The target is a putative conjugal transfer protein from an unclassified Marinobacter.

Target sequence: MLKTVTTALLMFTSMHVSADYPDCASEAAAEYSVPDKVFHALVLEAQANWEGKRNHHGPMGLYDLIIPIAADGVDAPESAVRSDPCVNYQAAAWWLMNQAGGNERDIWDAVATYYHGHKERDSYPMRDRVRAIYEQL

Starting minibinder sequence: MTEEERKIAEEALALAKEYLKIPDKDERNPKLRREVYYLMWYLGVPYEPDDPDDDEPLIDALEKYLKENS

Here is the predicted structure of the unmutated complex.
């Protein structure tokens, strides 16, 4: 007769799992004028496939090659871009909008450049994955 | 690899060699480093250093890229 408390604890645990898009990620998107839903999709793709990957750093899984450039772009130390989650989000948003051309081009072309570089290609599978996530949000 | 892509890779290799020869305190050091990293990103050069603060592997990565895409 006093076993209903267990059910309530499970509900509380489930409610705390939704921190997959923290406030400072949304703030980074706003700072660099990334459409928020696009950046949310980018964050989810990074969490699924890039965070924790070798030579990729922070919640956005930022690749070693971009770190010195993005750090200069957001006026932060490279170590902060790697290890401070909120600076990592800022560096990703900056890269999308300033290096991948999001301020000047269609945002989905910028997402393609963000993952695939400037080379002309036959397909853009990471852009397509981010767009698919976007469509489900 | 296109002829233009090869020229960019050869430029990146030359810059990496110059970058690694200059003193850490040279005012050009951070700019040269960023330029090498940008060109490697632009080309999609695979770069998997064990230590992200050790730039000596830049040479081997660029030489390997040039050889494998010749």
């Amino acid at each position: 007769m006093l076993k209903t408390v267990t059910t309530a604890l499970l509900m509380f645990t489930s409610m705390h799992v939704s921190a997959d898009y923290p406030d400072c990620a949304s703030e980074a998107a706003a700072e660099y004028s990334v459409p928020d839903k696009v950046f949310h999709a980018l964050v989810l793709e990074a969490q699924a496939n890039w965070e924790g990957k070798r030579n990729h750093h922070g919640p956005m899984g930022l690749y070693d090659l971009i770190i010195p450039i993005a750090a200069d772009g957001v006026d932060a130390p490279e170590s902060a871009v790697r290890s401070d989650p909120c600076v990592n989000y800022q560096a990703a948003a900056w890269w999308l909008m300033n290096q991948a051309g999001g301020n000047e081009r269609d945002i989905w072309d910028a997402v393609a450049t963000y993952y695939h570089g400037h080379k002309e290609r036959d397909s853009y599978p990471m852009r397509d994955r981010v767009r698919a996530i976007y469509e489900q949000l | 690899m296109t002829e233009e892509e090869r020229k960019i890779a050869e430029e990146a290799l030359a810059l990496a060699k110059e970058y690694l020869k200059i003193p850490d305190k040279d005012e050009r050091n951070p700019k040269l480093r960023r330029e090498v990293y940008y060109l490697m990103w632009y080309l999609g050069v695979p770069y998997e250093p064990d230590d992200p603060d050790d730039d000596e592997p830049l040479i081997d990565a660029l030489e390997k890229y040039l050889k494998e895409n010749s």

All structures and binding effects here are computed estimates that would need confirming by experiment.

## Trial 1: p.Ala14Glu

The predicted verdict on p.Ala14Glu is essentially unchanged binding. Neither side chain at this helix 1 position makes steady contact with the target. Elsewhere, binder Asp53 loses its salt bridge to target Arg82 at no apparent cost. The starting design remains the template, the best design so far, on which each trial builds.

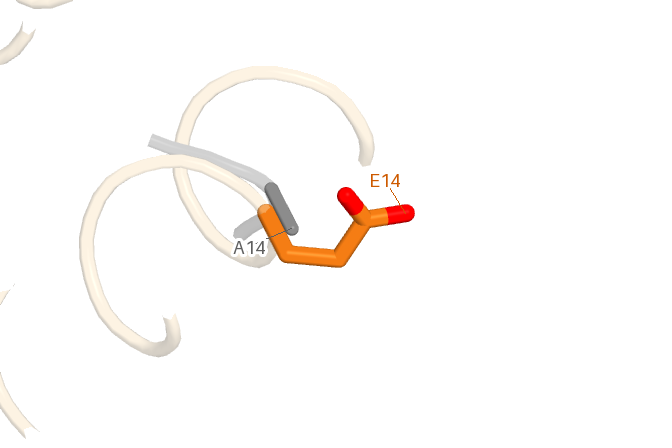
The p.Ala14Glu site has no target residue near enough to draw; close-ups show old side chains gray, new ones orange and target residues blue. In every panel, a dashed line is a polar contact in that particular model; the discussion ignores those that don't recur across predictions.

## Trial 2: p.Glu35Lys and p.Tyr37Pro

Modelled binding under p.Glu35Lys and p.Tyr37Pro is improved. Both sit in helix 2, where position 35 makes no lasting target contact before or after. Tyr37 lies across target Asp64, Leu65 and Pro68, whereas proline meets only Leu65.

Binder Tyr42 gains a backbone hydrogen bond to target Lys119, and binder Glu48 replaces Pro49 in hydrogen bonding to target Asn55. The smaller residue may let the helix settle differently, but neither change is isolated. Both enter the template.

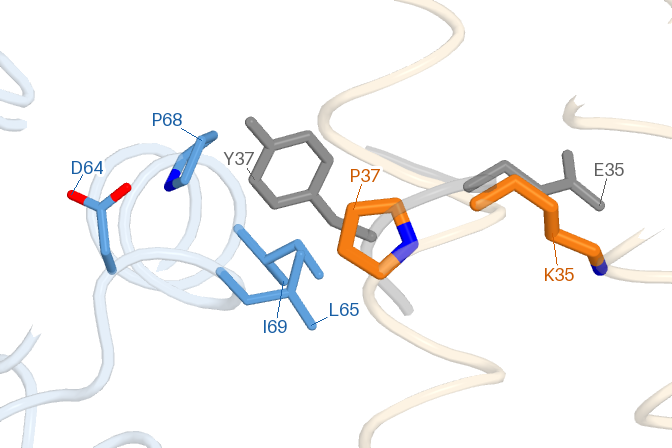
The p.Tyr37Pro and p.Glu35Lys changes with target Asp64, Leu65, Pro68 and Ile69.

## Trial 3: p.Glu5Lys and p.Tyr42His

The variant with p.Glu5Lys and p.Tyr42His is expected to lose much of its affinity. In the template, binder Glu5 rests against target Lys119, and binder Tyr42 against target His118. The variant cannot be placed reliably, so repulsion between the lysines and poorer packing by the smaller ring are only possibilities. The template stays.

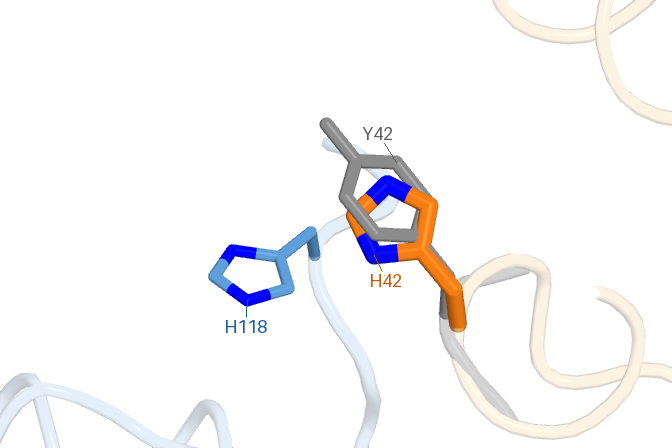
The p.Tyr42His change beside target His118, with the variant laid onto the template's pose.

## Trial 4: p.Pro37Tyr and p.Trp41Tyr

With p.Pro37Tyr and p.Trp41Tyr, the binder's computed hold is about the same. Binder Trp41 in helix 2 reaches target Ile66, Trp95, Gln99, Ala100, Thr113 and His118, while the smaller tyrosine covers Leu65, Ile66 and Trp95. The restored Tyr37 adds target Pro68, and binder Glu5 and Glu48 gain salt bridges, which may offset the smaller footprint. Neither change is kept.

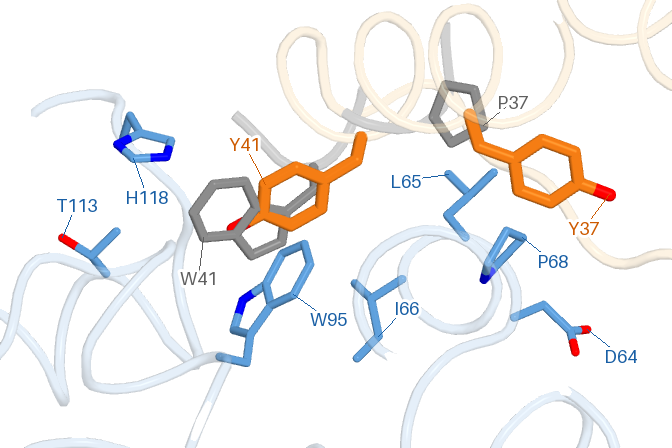
The p.Trp41Tyr and p.Pro37Tyr changes amid target residues including Leu65, Ile66, Pro68, Trp95 and His118.

## Trial 5: p.Arg34Leu and p.Glu48Gln

For p.Arg34Leu with p.Glu48Gln, the predicted verdict is greatly reduced binding. Binder Arg34 in helix 2 lies along target Pro68 and Ile69 and pairs with Asp72, while Glu48, in the binder's following loop, hydrogen bonds to target Asn55. Leucine cannot make a salt bridge, which may matter, but there is no trustworthy model of this complex to check. Both changes are dropped.

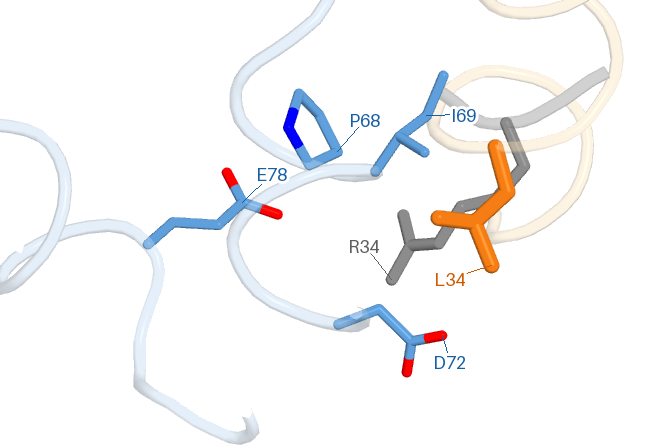
The p.Arg34Leu change with target Pro68, Ile69, Asp72 and Glu78.

## Trial 6: p.Glu5Asp and p.Leu43Ile

Computed binding under p.Glu5Asp and p.Leu43Ile is severely impaired. The shorter Asp5 in helix 1 loses contact with target Lys119, which position 43 only grazes either way. Binder Tyr42 and Tyr65 also lose their hydrogen bonds to that lysine. These conservative changes seem to unsettle the network around it, and neither is kept.

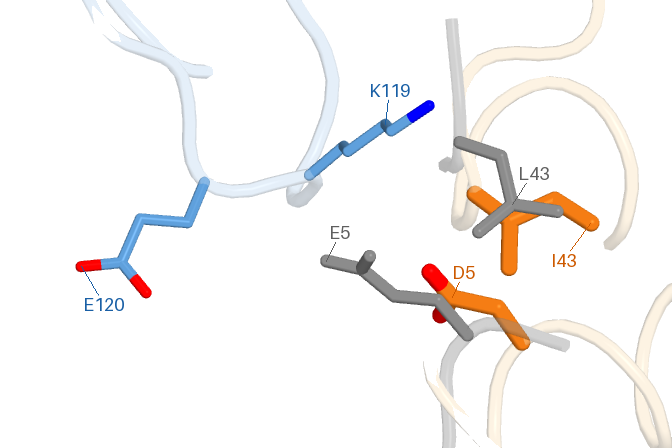
The p.Glu5Asp and p.Leu43Ile changes with target Lys119 and Glu120.

## Trial 7: p.Pro37Tyr and p.Glu48Lys

The variant carrying p.Pro37Tyr and p.Glu48Lys is predicted to lose affinity. Tyr37 again covers target Asp64, Leu65 and Pro68. Lys48 touches target Asn55 without glutamate's hydrogen bond, though its backbone bonds to target Arg54. A positive charge near that arginine may be unfavorable, but its effect cannot be separated from the tyrosine's. The template stands.

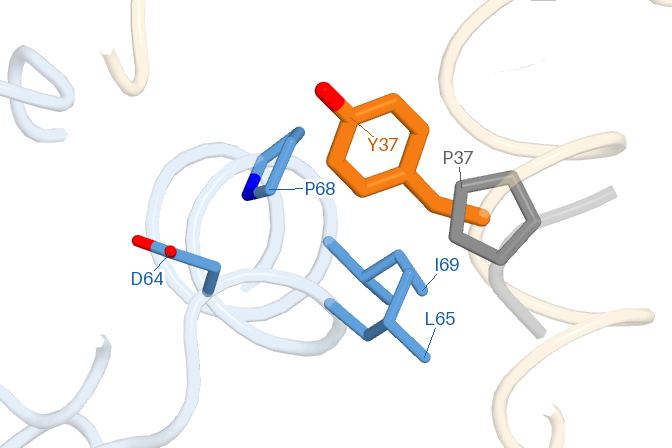
The p.Pro37Tyr change with target Asp64, Leu65, Pro68 and Ile69.

## Trial 8: p.Glu48Leu and p.Asn69Phe

With p.Glu48Leu and p.Asn69Phe, the binder's modelled hold is much weaker. Leu48 leans against target Asn55 and Tyr63 but gives up the hydrogen bond to Asn55. In helix 3, Phe69 merely brushes target Lys119, to which asparagine hydrogen bonds. Binder Asp50 also loses its salt bridge to target Arg54. Hydrophobic groups appear to suit these polar partners poorly, and both changes are discarded.

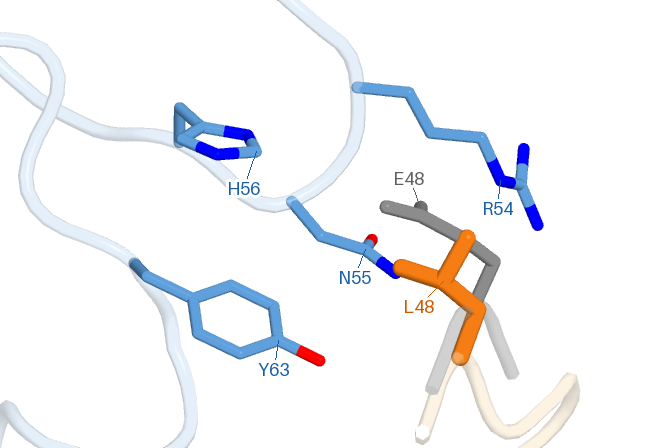
The p.Glu48Leu change with target Arg54, Asn55, His56 and Tyr63.

## Trial 9: p.Gly44Ser

The computed verdict on p.Gly44Ser is improved binding. Gly44, in the loop after helix 2, has no side chain and scarcely reaches target Arg121. Serine hydrogen bonds to both Arg121 and the backbone of target His116, and binder Pro49 regains its backbone bond to target Asn55.

As a lone change, serine earns the credit, probably because its hydroxyl adds bonding capacity with little bulk. It joins the template.

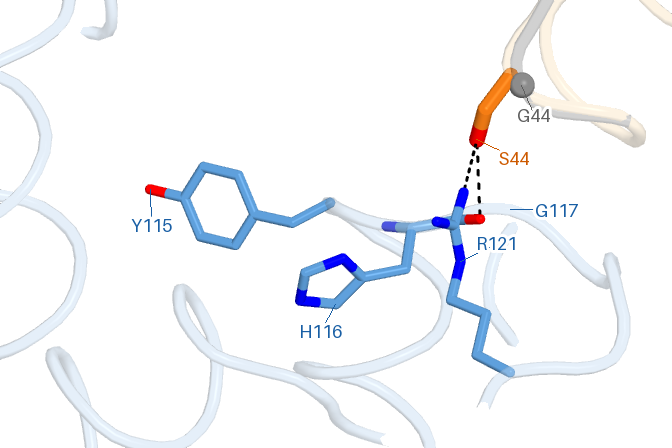
The p.Gly44Ser change with target Tyr115, His116, Gly117 and Arg121.

## Trial 10: p.Arg33Gln and p.Tyr65Arg

Predicted binding under p.Arg33Gln and p.Tyr65Arg is badly impaired. Binder Arg33 in helix 2 contacts target Pro68 and pairs with Glu78; neutral glutamine loses the salt bridge and most of that contact. In helix 3, Arg65 replaces a hydrogen bond to target Lys119 with a nearby like charge. Either could hurt, and neither is retained.

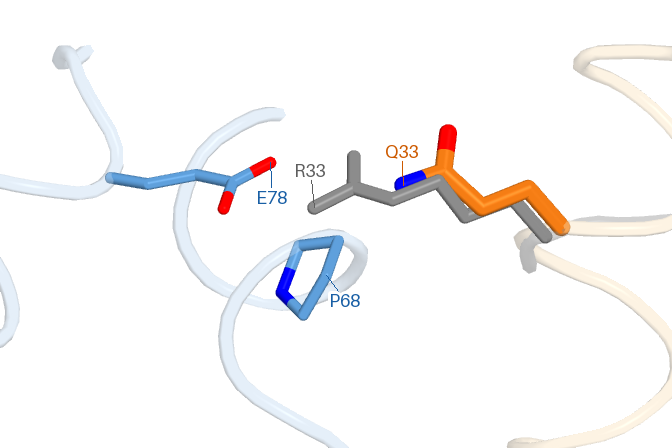
The p.Arg33Gln change with target Pro68 and Glu78.

## Trial 11: p.Arg34Tyr and p.Tyr65Phe

The p.Arg34Tyr and p.Tyr65Phe variant is expected to lose a great deal of affinity. Tyr34 lies against target Pro68 and Ile69 but forfeits the salt bridge to Asp72. Phe65 still meets target Lys119 but lacks the hydroxyl to hydrogen bond with it. The pair suggests that packing alone is a poor replacement for these polar links. The template is unchanged.

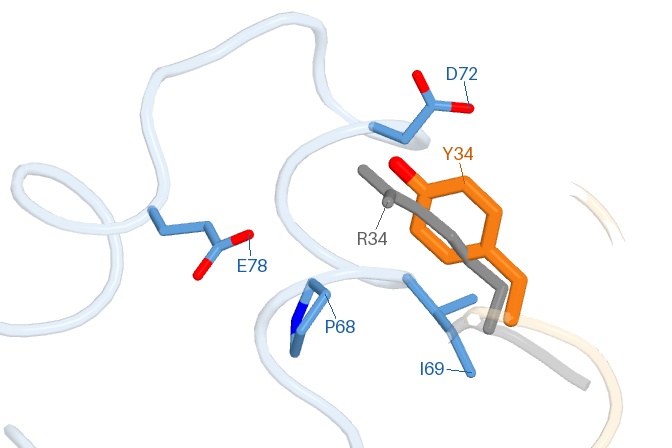
The p.Arg34Tyr change with target Pro68, Ile69, Asp72 and Glu78.

## Trial 12: p.Leu43Ile and p.Glu48Gln

With p.Leu43Ile and p.Glu48Gln, the binder's predicted hold is far weaker. Position 43 stays at the fringe of target Lys119, and Gln48 still hydrogen bonds to target Arg54 while only touching Asn55. These modest shifts do not explain so large a drop. The lost charge or isoleucine's lower helix propensity might contribute. Neither change is kept.

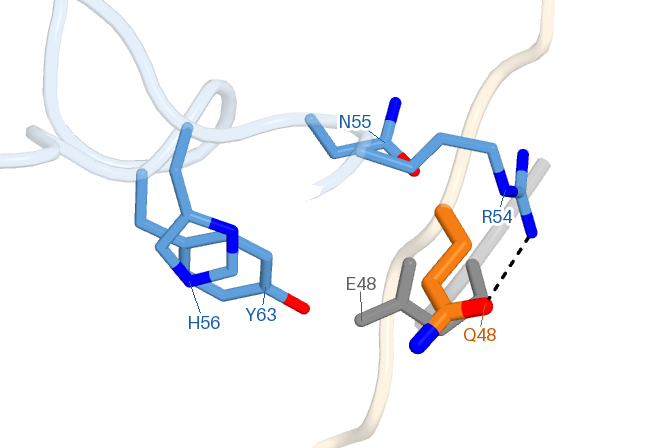
The p.Glu48Gln change with target Arg54, Asn55, His56 and Tyr63.

## Trial 13: p.Arg33Asn and p.Pro37Met

The modelled verdict on p.Arg33Asn with p.Pro37Met is sharply reduced binding. Short, neutral Asn33 loses the salt bridge to target Glu78 and hardly reaches Pro68. Met37 covers target Leu65 and Pro68, but binder Trp41 loses its hydrogen bond to the backbone of target Tyr114. Less reach at 33 or more bulk at 37 may shift the helix. Both are dropped.

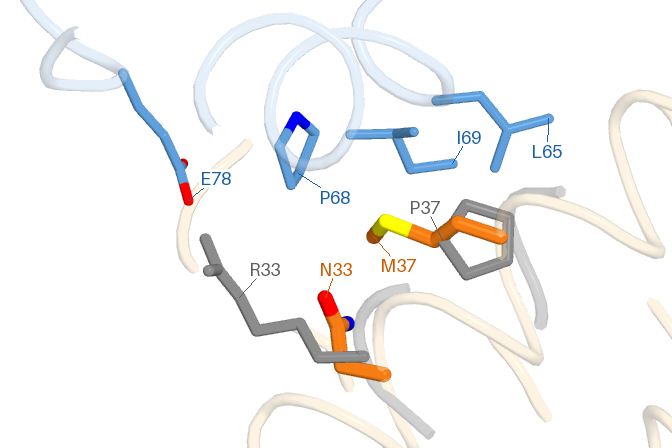
The p.Pro37Met and p.Arg33Asn changes with target Leu65, Pro68, Ile69 and Glu78.

## Trial 14: p.Pro37Ser and p.Leu43Gln

Binding under p.Pro37Ser and p.Leu43Gln is predicted to improve. Ser37 keeps proline's contact with target Leu65, adds a hydrogen bond to its backbone and reaches Ile69. Gln43, like leucine, only skims target Lys119. Binder Arg34 gains packing against target Pro68 and Asp72, although binder Arg33 loses its bridge to target Glu78.

The serine's close polar fit is a plausible explanation, but glutamine could contribute indirectly. Both enter the template.

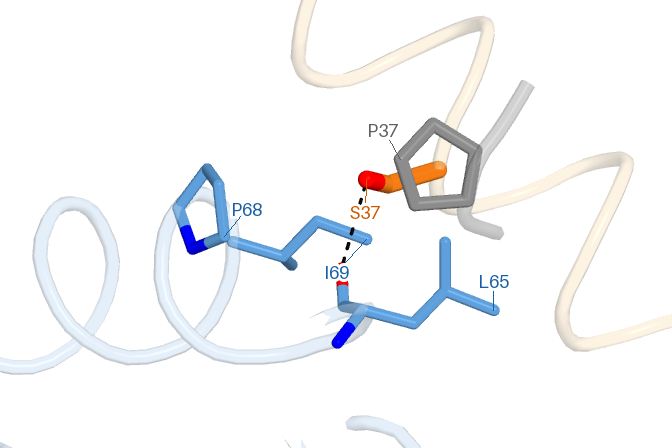
The p.Pro37Ser change with target Leu65, Pro68 and Ile69.

## Trial 15: p.Met40Phe and p.Trp41Tyr

The variant with p.Met40Phe and p.Trp41Tyr is computed to lose much of its affinity. In the template, binder Met40 touches target Leu65, and binder Trp41 spans target Ile66, Trp95, Thr113, Gly117 and His118. No reliable arrangement emerges for the variant. Tyr41 is tolerated alongside Tyr37 in trial 4, so the cause may be the rigid Phe40 or the different context. The template stays.

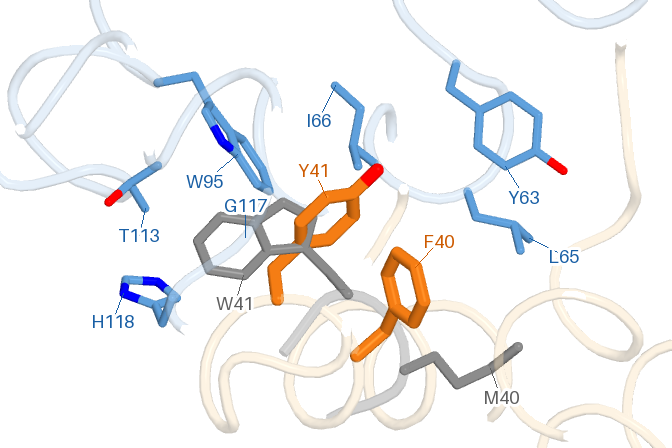
The p.Trp41Tyr and p.Met40Phe changes amid target residues including Tyr63, Leu65, Ile66, Trp95 and His118.

## Trial 16: p.Tyr38Phe and p.Glu48Asn

With p.Tyr38Phe and p.Glu48Asn, the binder's expected hold is much weaker. Phe38 in helix 2 loses tyrosine's marginal contact with target Ile69 and Gln99. Glu48 forms a salt bridge with target Arg54 in this template, whereas the shorter, neutral asparagine finds no steady partner. Binder Asp53 also loses its bridge to target Arg82, suggesting a loosened loop. Neither change is retained.

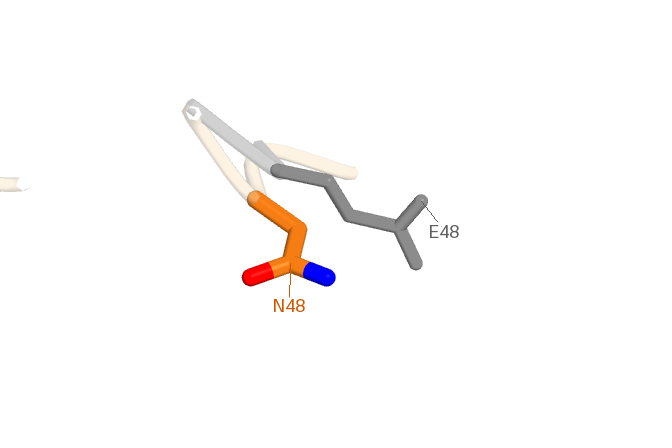
The p.Glu48Asn change, with the old binder laid onto the new pose and no target residue near enough to draw.

## Trial 17: p.Ser37Ala and p.Glu48Leu

The predicted verdict on p.Ser37Ala with p.Glu48Leu is greatly reduced binding. Lacking the hydroxyl, Ala37 still touches target Leu65 but loses the backbone hydrogen bond and the Ile69 contact. Leu48 gives up the salt bridge to target Arg54 for glancing contact with Asn55 and Tyr63. Both polar losses may count, and the template stands.

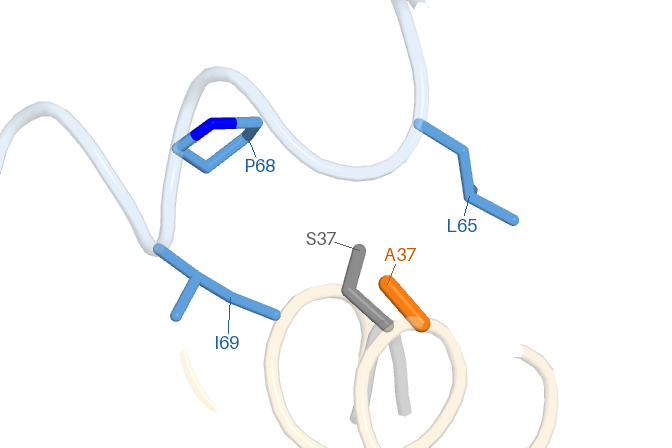
The p.Ser37Ala change with target Leu65, Pro68 and Ile69.

## Trial 18: p.Ser37Asn and p.Met40Phe

Modelled binding under p.Ser37Asn and p.Met40Phe is impaired. Asn37 preserves the hydrogen bond to target Leu65 but loses Ile69, while Phe40 meets Leu65 as methionine does. Binder Arg33, Arg34 and Trp41 each shed some packing, so the larger pair may seat helix 2 less closely. Neither is kept.

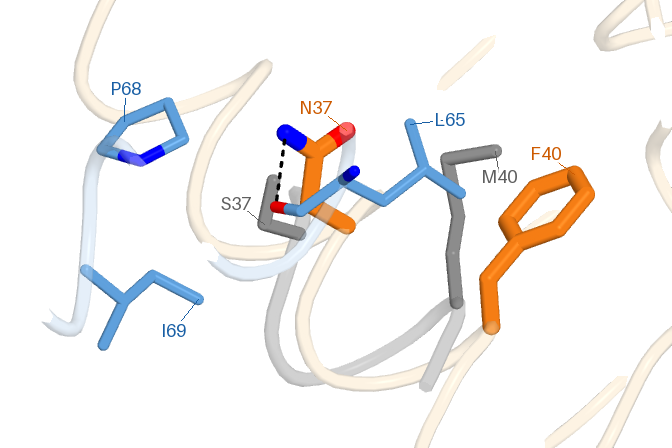
The p.Ser37Asn and p.Met40Phe changes with target Leu65, Pro68 and Ile69.

## The resulting design

The best design comes from trial 14 and differs from the start by p.Glu35Lys, p.Tyr37Ser, p.Leu43Gln and p.Gly44Ser. Its predicted binding is far better than the starting design's, and its interface is modelled with confidence.

Final sequence: MTEEERKIAEEALALAKEYLKIPDKDERNPKLRRKVSYLMWYQSVPYEPDDPDDDEPLIDALEKYLKENS

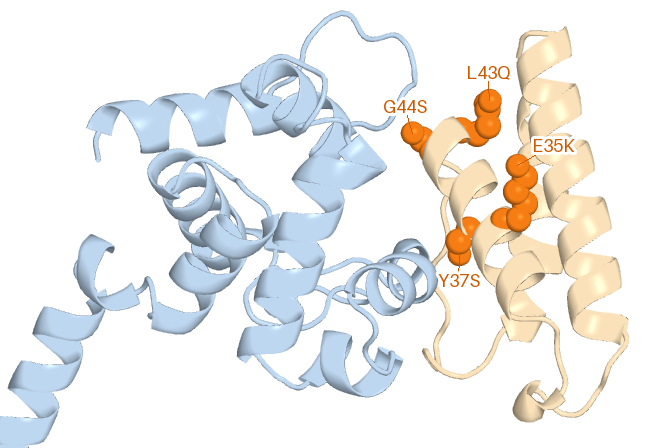
The whole final complex, with the target pale blue, the binder pale orange and side chains that differ from the start as orange spheres.

The predictions favor an interface centered on binder helix 2. Met40 supplies flexible hydrophobic contact with target Leu65, and Trp41 lays a broad ring against target Ile66, Trp95 and His118, with binder Tyr42 also meeting His118. Long, positive side chains suit positions 33 and 34, where both arginines contact target Pro68 and Arg34 pairs with target Asp72. Small hydroxyl residues suit 37 and 44, bonding to the target's Leu65 backbone and Arg121, respectively.

Around that core, the predictions favor an acidic loop, with binder Glu48 and Asp50 facing target Arg54 and binder Asp53 facing target Arg82, plus a hydrogen bond from binder Tyr65 to target Lys119. Every variant replacing Glu48 fares worse, though always alongside another change. Paired changes leave individual blame uncertain, but the predictions argue against trading these polar links for hydrophobic contact, placing positive charge near target Arg54 or Lys119, and using phenylalanine at 40 or isoleucine at 43.